# Reshaping a nanobody's loops against a plasmid stabilization protein

The target is a plasmid stabilization system protein from Methanomicrobiales.

Target sequence: MFNILIEKRAEKFLKKLPIKSRRIIVEKILELKNNPFPGENKEKIFCPKPPEVYRLHISRSYTVFYIINIDDHLVKIEKIITIEGAHKDYSRR

Starting nanobody, numbered sequentially along the chain: DVQLQESGGGSVQAGGSLTLSCTASGLDASFYTMGWYRQAPGKERELIATITSGGSTTYKDSVQGRFIITRDNTGDNTKSTVTLQMNRLKPEDTAVYYCNTKDVISNKQTWGQGTRVTVSS

Co-folded model of the target and the binder:
């Protein structure tokens, strides 16, 4: 089981959301504790530099970008964006 | 600051039931997992049950099927109340029960003062 760490940028995004959306996203992020690896709604994305980055799609509305540190049993949530912004942020990380 | 107010507890005969309640305030409930721990005399504190803001639960194996955790958040998300329904109580369930919150962002925990539960054989 993994621990979750939410980076400042992702925290700020969450705090600006309506309460209902915030609850949904936090619940989906917490599911990563059990299995953060690729599967339904979870995929590894291309990155020109390590570390490997993954994304989680939520409710066709949001994308969560995260890093898995296997040695520390840690999932680090780096950024959350709306689907409208997901196409532009793929290469930025 | 998160503040916890616990209620419930007391003494019951084996086979009986008790309900514990805990209200958390001073928080954004979306960011907190809540739950109950217990500590019997001479033993380490152990996790009994958790519930996320979205309603997902976990239970210690020895209480699965006997204890039920539920959670109600206020509409403005500033308060959250968790309830632990404890059924078919056994003398082994005798302990001080502590309400707990865990901030999912910082992992900081806040603890209640503890509620004594005594189960007589």
């Amino acid at each position: 089981m993994f621990n979750i760490l939410i980076e400042k940028r992702a925290e700020k995004f969450l705090k600006k959301l309506p309460i209902k959306s915030r609850r949904i996203i936090v619940e989906k992020i917490l599911e990563l504790k059990n299995n953060p690896f690729p599967g339904e709604n979870k995929e590894k994305i291309f990155c020109p530099k390590p570390p490997e980055v993954y994304r989680l799609h939520i409710s066709r509305s949001y994308t969560v970008f995260y890093i898995i540190n296997i040695d520390d049993h840690l999932v680090k949530i780096e950024k959350i964006i709306t689907i409208e912004g997901a196409h532009k942020d793929y290469s930025r990380r | 600051d998160v503040q916890l107010q616990e209620s419930g507890g007391g003494s019951v005969q084996a086979g009986g039931s008790l309900t514990l309640s805990c209200t958390a305030s001073g928080l954004d409930a979306s960011f907190y997992t809540m739950g109950w721990y217990r500590q019997a005399p001479g033993k380490e504190r152990e996790l009994i049950a958790t519930i996320t803001s979205g309603g997902s639960t976990t239970y210690k194996d020895s209480v699965q099927g006997r204890f039920i955790i539920t959670r109600d958040n206020t509409g403005d998300n500033t308060k959250s109340t968790v309830t632990l329904q404890m059924n078919r109580l056994k003398p082994e369930d005798t302990a001080v029960y502590y309400c707990n919150t865990k901030d999912v962002i910082s992992n900081k925990q806040t603890w209640g003062q503890g509620t004594r539960v005594t189960v007589s054989s």

The structures here are computed, and every verdict on binding comes from those models rather than from measurement.

## Where CDR1 and CDR2 meet the target

What happens with valine in place of the nanobody's Ser30 and threonine in place of Ser53?

Prediction: a large gain, making this variant the current lead. In CDR1, Ser30 touches only target Arg22, while valine also reaches Arg23 and Val26. In CDR2, Ser53 merely grazes target Arg23, while threonine hydrogen-bonds to it and rests against Arg23 and Val26. Both branched side chains probably cover the helix better, though their contributions cannot be separated.

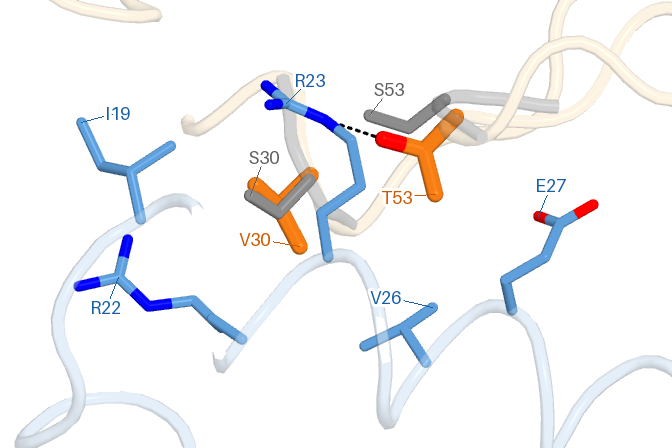
Valine in place of Ser30 and threonine in place of Ser53 near target Arg22, Arg23 and Val26, with old side chains gray, new ones orange and target residues blue. Only one of the repeated predictions is pictured each time, with dashes for its possible hydrogen bonds; some don't hold up in repeat predictions, and the text doesn't count them.

## CDR3 and position 54

How does the lead fare with phenylalanine in place of Lys102 and asparagine in place of Gln109, both in CDR3?

Prediction: it ranks worse. Lys102 sits near the like-charged target Lys33, and phenylalanine removes that pairing without making a stable contact. Neither residue at 109 engages the target, so the contacts leave this loss unexplained.

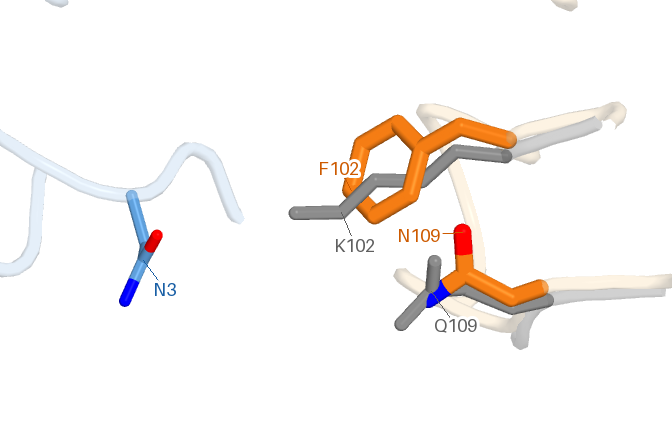
Phenylalanine in place of Lys102 and asparagine in place of Gln109, with target Asn3.

What about arginine in place of Gly54 in CDR2, with glycine in place of Ile105?

Prediction: computed binding goes down sharply, with no reliable docking. In the lead, Gly54's backbone hydrogen-bonds to target Glu27, and Ile105 rests on target Ile6 and Glu11. Arginine may crowd the first site, while glycine strips the side chain from the second.

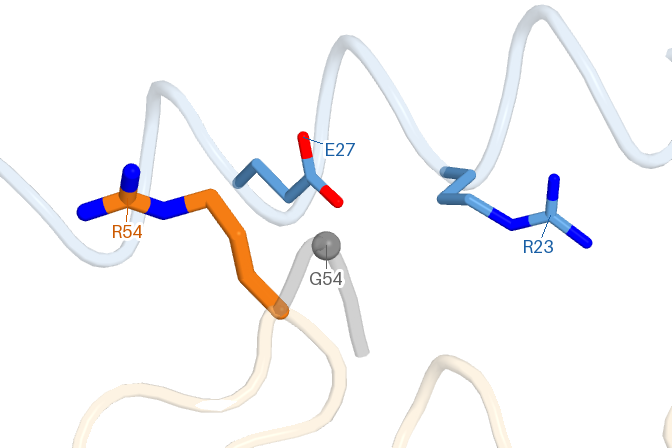
Arginine in place of Gly54, near target Arg23 and Glu27.

And glutamine in place of Gly54, with phenylalanine in place of Asn107 in CDR3?

Prediction: a large loss, again without a dependable model of the complex. Asn107 hydrogen-bonds to the backbone of target Ile4, in a strand, and phenylalanine's side chain cannot form such a bond. Losing glycine beside target Glu27 could matter just as much.

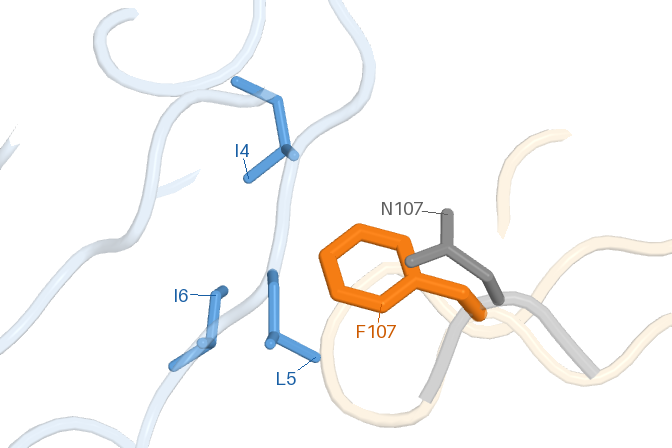
Phenylalanine in place of Asn107, overlaid on the earlier design's pose near target Ile4, Leu5 and Ile6.

What follows from leucine in place of Ile105 and histidine in place of Asn107?

Prediction: this variant is a better predicted binder and becomes the current lead. Leucine keeps the contacts with target Ile6 and Glu11, and histidine keeps the bond to Ile4's backbone. The nanobody's Lys102 also no longer sits close to target Lys33. A subtly better fit or less repulsion might explain the gain.

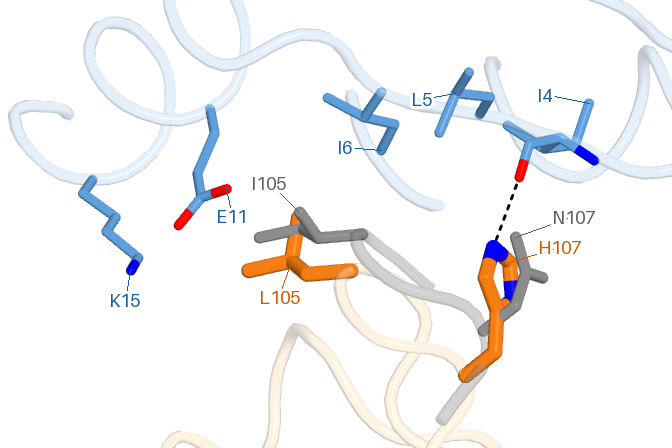
Leucine in place of Ile105 and histidine in place of Asn107, near target Ile4, Ile6 and Glu11.

## The helical face and position 105

How does aspartate in place of Phe31 in CDR1 do, alongside histidine in place of Gly54?

Prediction: the pair is predicted to be very harmful, and the binding pose becomes uncertain. Phe31 lies against target Leu14, Lys15, Arg22 and Val26. A small charged group is probably a poor substitute on those hydrocarbon surfaces, although the replacement at 54 is also a suspect.

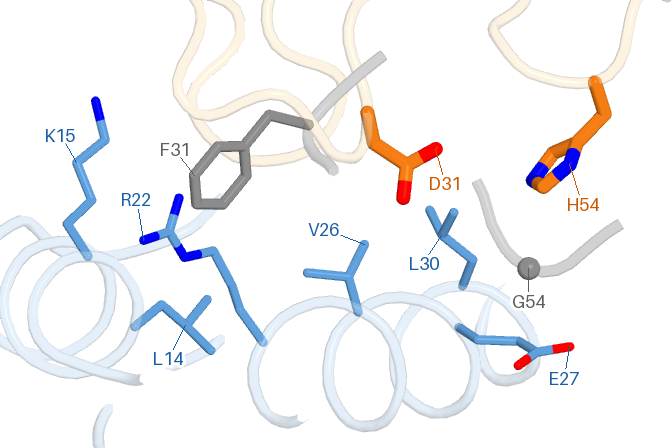
Aspartate in place of Phe31 and histidine in place of Gly54, near target Leu14, Arg22, Val26 and Glu27.

What does serine in place of Val30 do, together with isoleucine in place of Leu105?

Prediction: it ranks far worse. Serine keeps target Arg22 but gives up Arg23 and Val26, and the nanobody's Thr53 loses its hydrogen bond to Arg23. Isoleucine has the same partners as leucine, so the visible damage centers on position 30.

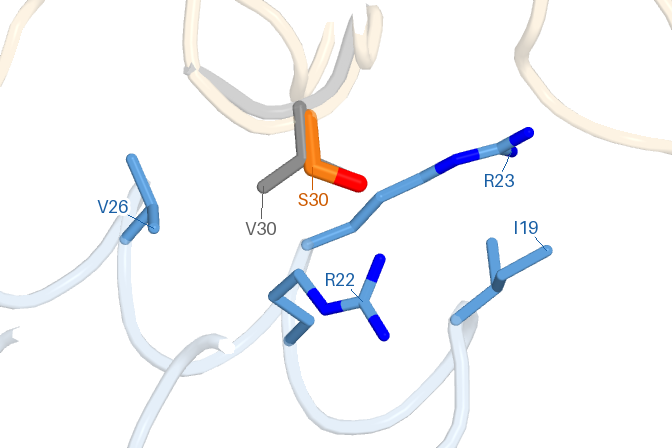
Serine in place of Val30, near target Arg22, Arg23 and Val26.

What is the effect of proline in place of Phe31 and tyrosine in place of Leu105?

Prediction: computed binding falls steeply, and no convincing complex emerges. Proline removes the aromatic ring from target Leu14 and Val26 and constrains the loop's backbone. Tyrosine brings extra bulk to the site beside target Ile6 and Glu11. Either could be responsible.

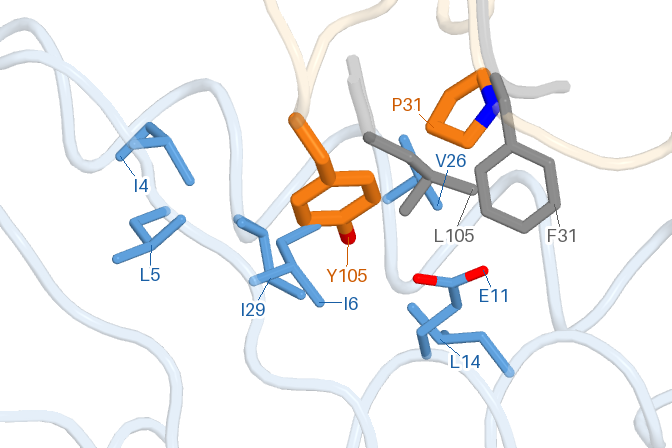
Tyrosine in place of Leu105 and proline in place of Phe31, overlaid on the earlier design's pose near target Ile6, Glu11, Leu14 and Val26.

Where do isoleucine in place of Val30 and glutamate in place of Thr52 leave the design?

Prediction: it is a much poorer predicted binder, with no settled pose. Thr52, in CDR2, hydrogen-bonds to target Glu27 and touches Leu30. Glutamate would put one negative charge beside another, a plausible cause. Whether the helix has room for isoleucine at 30 remains open.

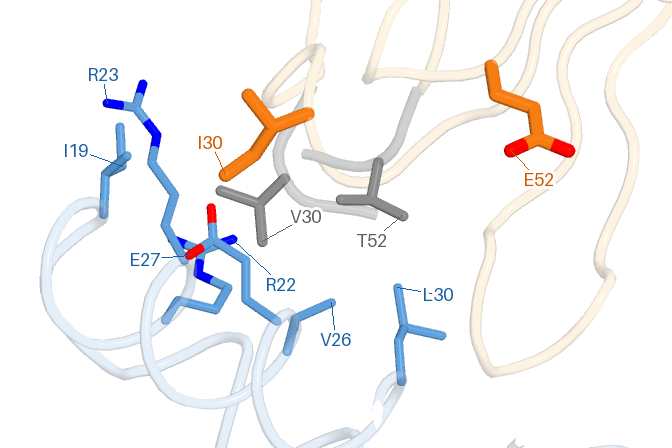
Isoleucine in place of Val30 and glutamate in place of Thr52, near target Arg23, Val26, Glu27 and Leu30.

What comes of phenylalanine in place of both Leu105 and His107?

Prediction: a large loss. Phe105 trades target Glu11 for a broad hydrophobic patch of Ile4, Ile6, Leu14, Val26 and Ile29. However, Phe107 touches target Asn3 and drops the bond to Ile4's backbone, and the nanobody's framework Asn77 loses its bond to target Arg23. The extra packing apparently cannot make up for those hydrogen bonds.

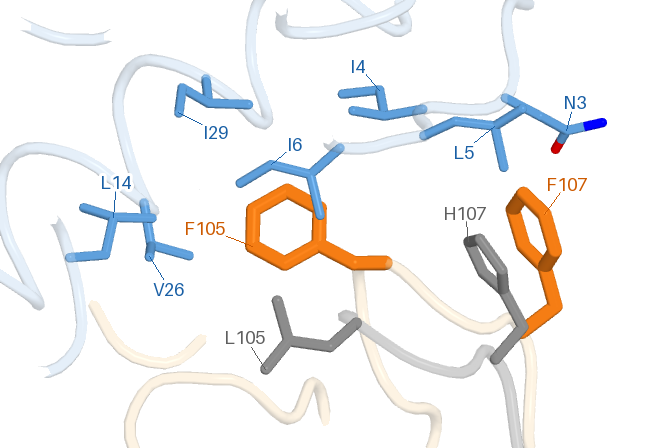
Phenylalanine in place of Leu105 and His107, near target Asn3, Ile4, Ile6, Leu14 and Ile29.

## CDR2 and the target's Arg23 and Glu27

How do tyrosine in place of Gly54 and glycine in place of Ser56 turn out?

Prediction: the variant ranks far worse and cannot be placed confidently on the target. Ser56 only brushes target Glu27 in this lead, so suspicion falls more on tyrosine, which may obstruct the close approach of the backbone at 54.

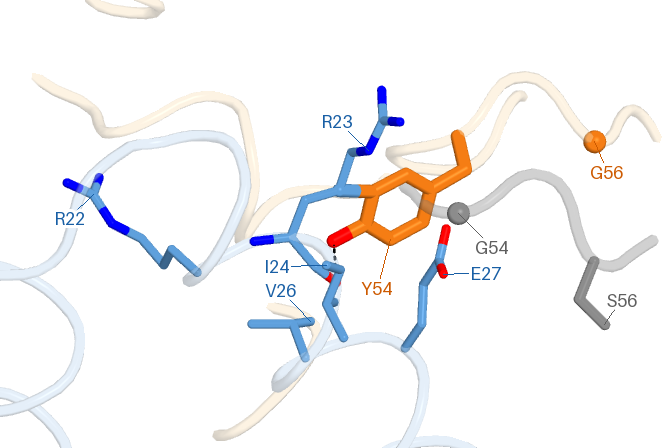
Tyrosine in place of Gly54 and glycine in place of Ser56, near target Arg23, Val26 and Glu27.

What about tyrosine in place of Thr52, paired with isoleucine in place of Leu105?

Prediction: computed binding drops heavily, and the docking is unreliable. Earlier designs dock with Ile105, which makes Tyr52 the likelier cause. Its ring may not fit where threonine's short side chain meets target Glu27 and Leu30.

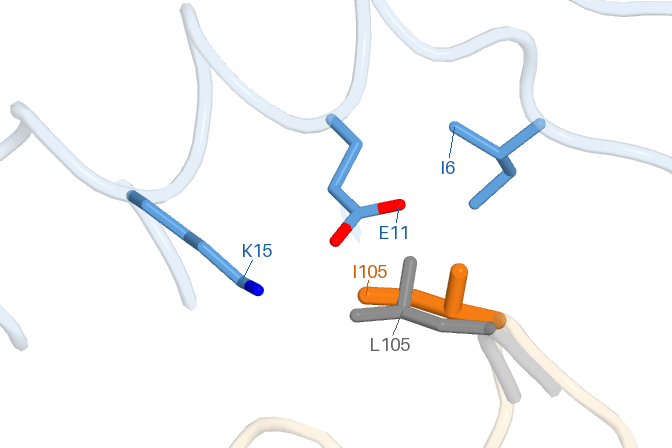
Isoleucine in place of Leu105, overlaid on the earlier design's pose near target Ile6, Glu11 and Lys15.

What happens with serine in place of Val30 and alanine in place of Thr53?

Prediction: this combination is predicted to be very harmful. Serine loses target Val26, and alanine, with no hydroxyl, lets go of Arg23. Gly54's backbone bond to target Glu27 disappears too. The nanobody's Asn73 and Thr74 pick up contacts with Arg23, but these apparently do not compensate.

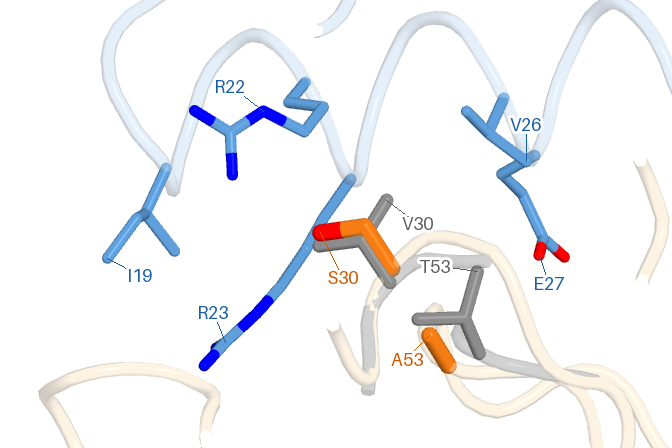
Serine in place of Val30 and alanine in place of Thr53, near target Arg22, Arg23, Val26 and Glu27.

And lysine in place of Gly54, with phenylalanine in place of Leu105?

Prediction: a large loss, with no trustworthy pose. Lysine might seem a natural partner for target Glu27, yet every replacement of Gly54 so far coincides with uncertain docking. Phe105 docks in an earlier variant, so a need for glycine is the likelier reading, though no variant changes 54 alone.

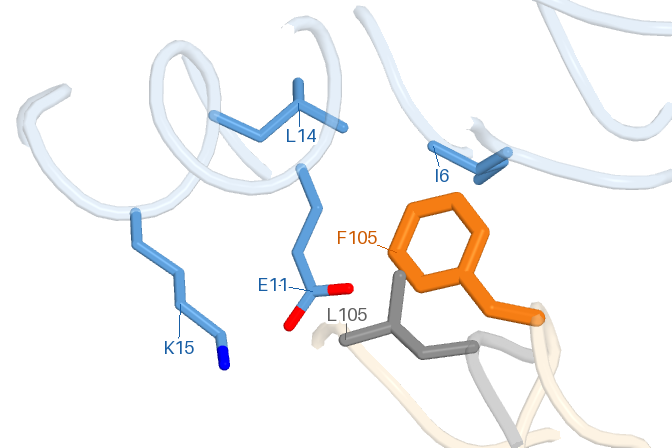
Phenylalanine in place of Leu105, overlaid on the earlier design's pose near target Ile6, Glu11 and Leu14.

## Around the target's Leu30, Arg22 and Glu11

How does the lead respond to isoleucine in place of Thr33 in CDR1 and serine in place of Thr53?

Prediction: computed binding goes up, and this variant is now the current lead. Thr33 hardly reaches target Leu30, whereas isoleucine packs against it. Ser53 gives up threonine's packing on target Arg23 but keeps the hydrogen bond. The new hydrophobic contact is the probable source of the gain, though it is not tested alone.

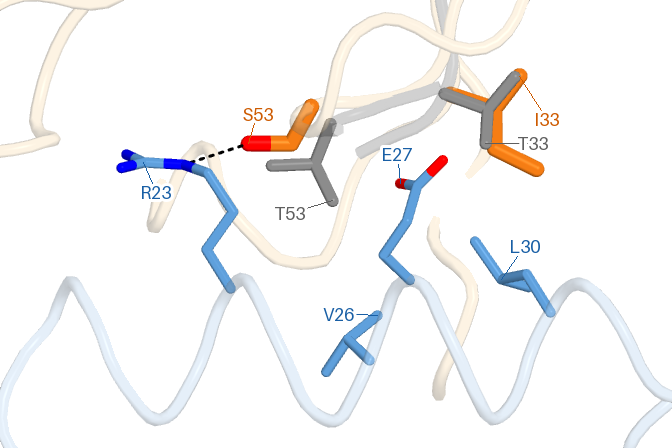
Isoleucine in place of Thr33 and serine in place of Thr53, near target Arg23 and Leu30.

What follows from glutamate in place of Asp28 in CDR1 and threonine in place of Ser53?

Prediction: a much poorer predicted binder, lacking a well-defined pose. Asp28 forms a salt bridge with target Arg22. Glutamate keeps the charge but is one carbon longer, which may spoil the geometry. Threonine serves at 53 in earlier leads, although never alongside Ile33.

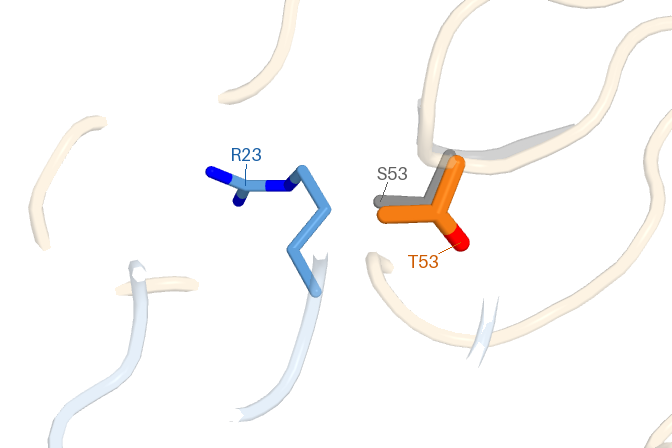
Threonine in place of Ser53, overlaid on the earlier design's pose near target Arg23.

What do glutamine in place of Ser56 and tryptophan in place of His107 bring?

Prediction: the pair is predicted to be harmless, ranking about level with the current lead, which stays. Glutamine keeps the hydrogen bond that Ser56 makes to target Glu27 in this lead and adds one to its backbone. Tryptophan preserves the bond to target Ile4 and also reaches Leu30. Its ring NH, which phenylalanine lacks, may explain the tolerance.

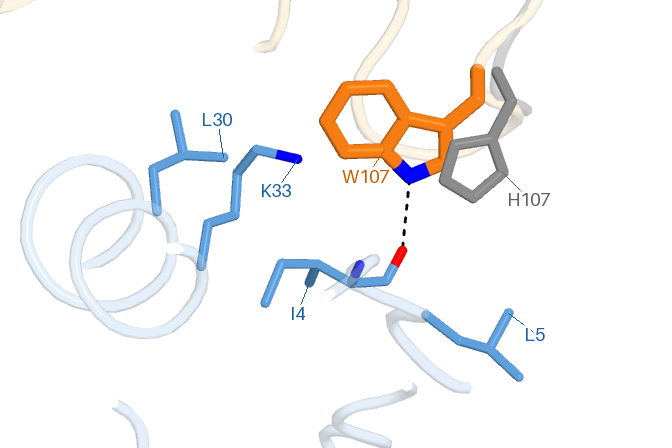
Tryptophan in place of His107, near target Ile4, Leu5 and Leu30.

What about asparagine in place of Gly55 in CDR2 and arginine in place of Leu105?

Prediction: the variant ranks worse. Gly55 skims target Glu27, and asparagine finds no lasting partner. Arginine keeps leucine's packing, adding a salt bridge to target Glu11 and a backbone bond with Ile6, while His107 gains target Asn3. But the arginine also approaches the positive target Lys15, and the nanobody's Asn77 loses its bond to Arg23. Those costs may outweigh the additions.

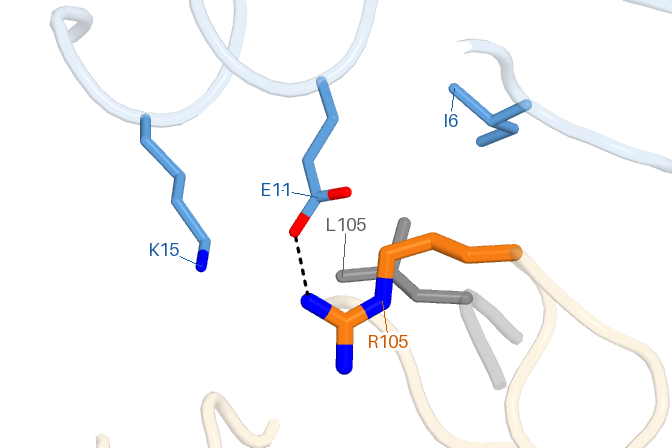
Arginine in place of Leu105, near target Ile6, Glu11 and Lys15.

## The whole interface

The best design carries valine in place of Ser30, isoleucine in place of Thr33, leucine in place of Ile105 and histidine in place of Asn107, with position 53 back to serine. It is a far better predicted binder than the start, with a confidently modelled interface.

Final sequence: DVQLQESGGGSVQAGGSLTLSCTASGLDAVFYIMGWYRQAPGKERELIATITSGGSTTYKDSVQGRFIITRDNTGDNTKSTVTLQMNRLKPEDTAVYYCNTKDVLSHKQTWGQGTRVTVSS

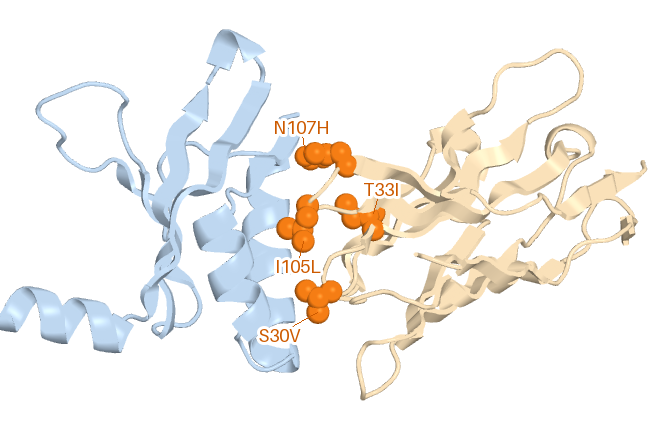
The whole final complex, with the target pale blue, the nanobody pale orange and side chains that differ from the start as orange spheres.

On the target's helices, the predictions favor hydrophobic cover: the nanobody's Val30 and Phe31 around target Arg22 and Val26, and Ile33 and Val104 on target Leu30. Short polar side chains complete that face, with Asp28 pairing with target Arg22, Ser53 and Asn77 bonding to Arg23, and Thr52 and Ser56 bonding to Glu27. Threonine also serves at 53, and glutamine at 56. Position 54 appears to need glycine.

At the target's strand, the models favor leucine at nanobody position 105, against target Ile6 and Glu11. At 107 they favor a side chain that can hydrogen-bond to target Ile4's backbone, such as histidine or tryptophan.

The predictions argue against any side chain at 54, bulk or negative charge at 52, shrinking 30, removing the ring at 31, lengthening Asp28, and phenylalanine, tyrosine or arginine at 105. Because every variant pairs two replacements, these warnings are inferences, best supported at 54 and 30, where the pattern repeats.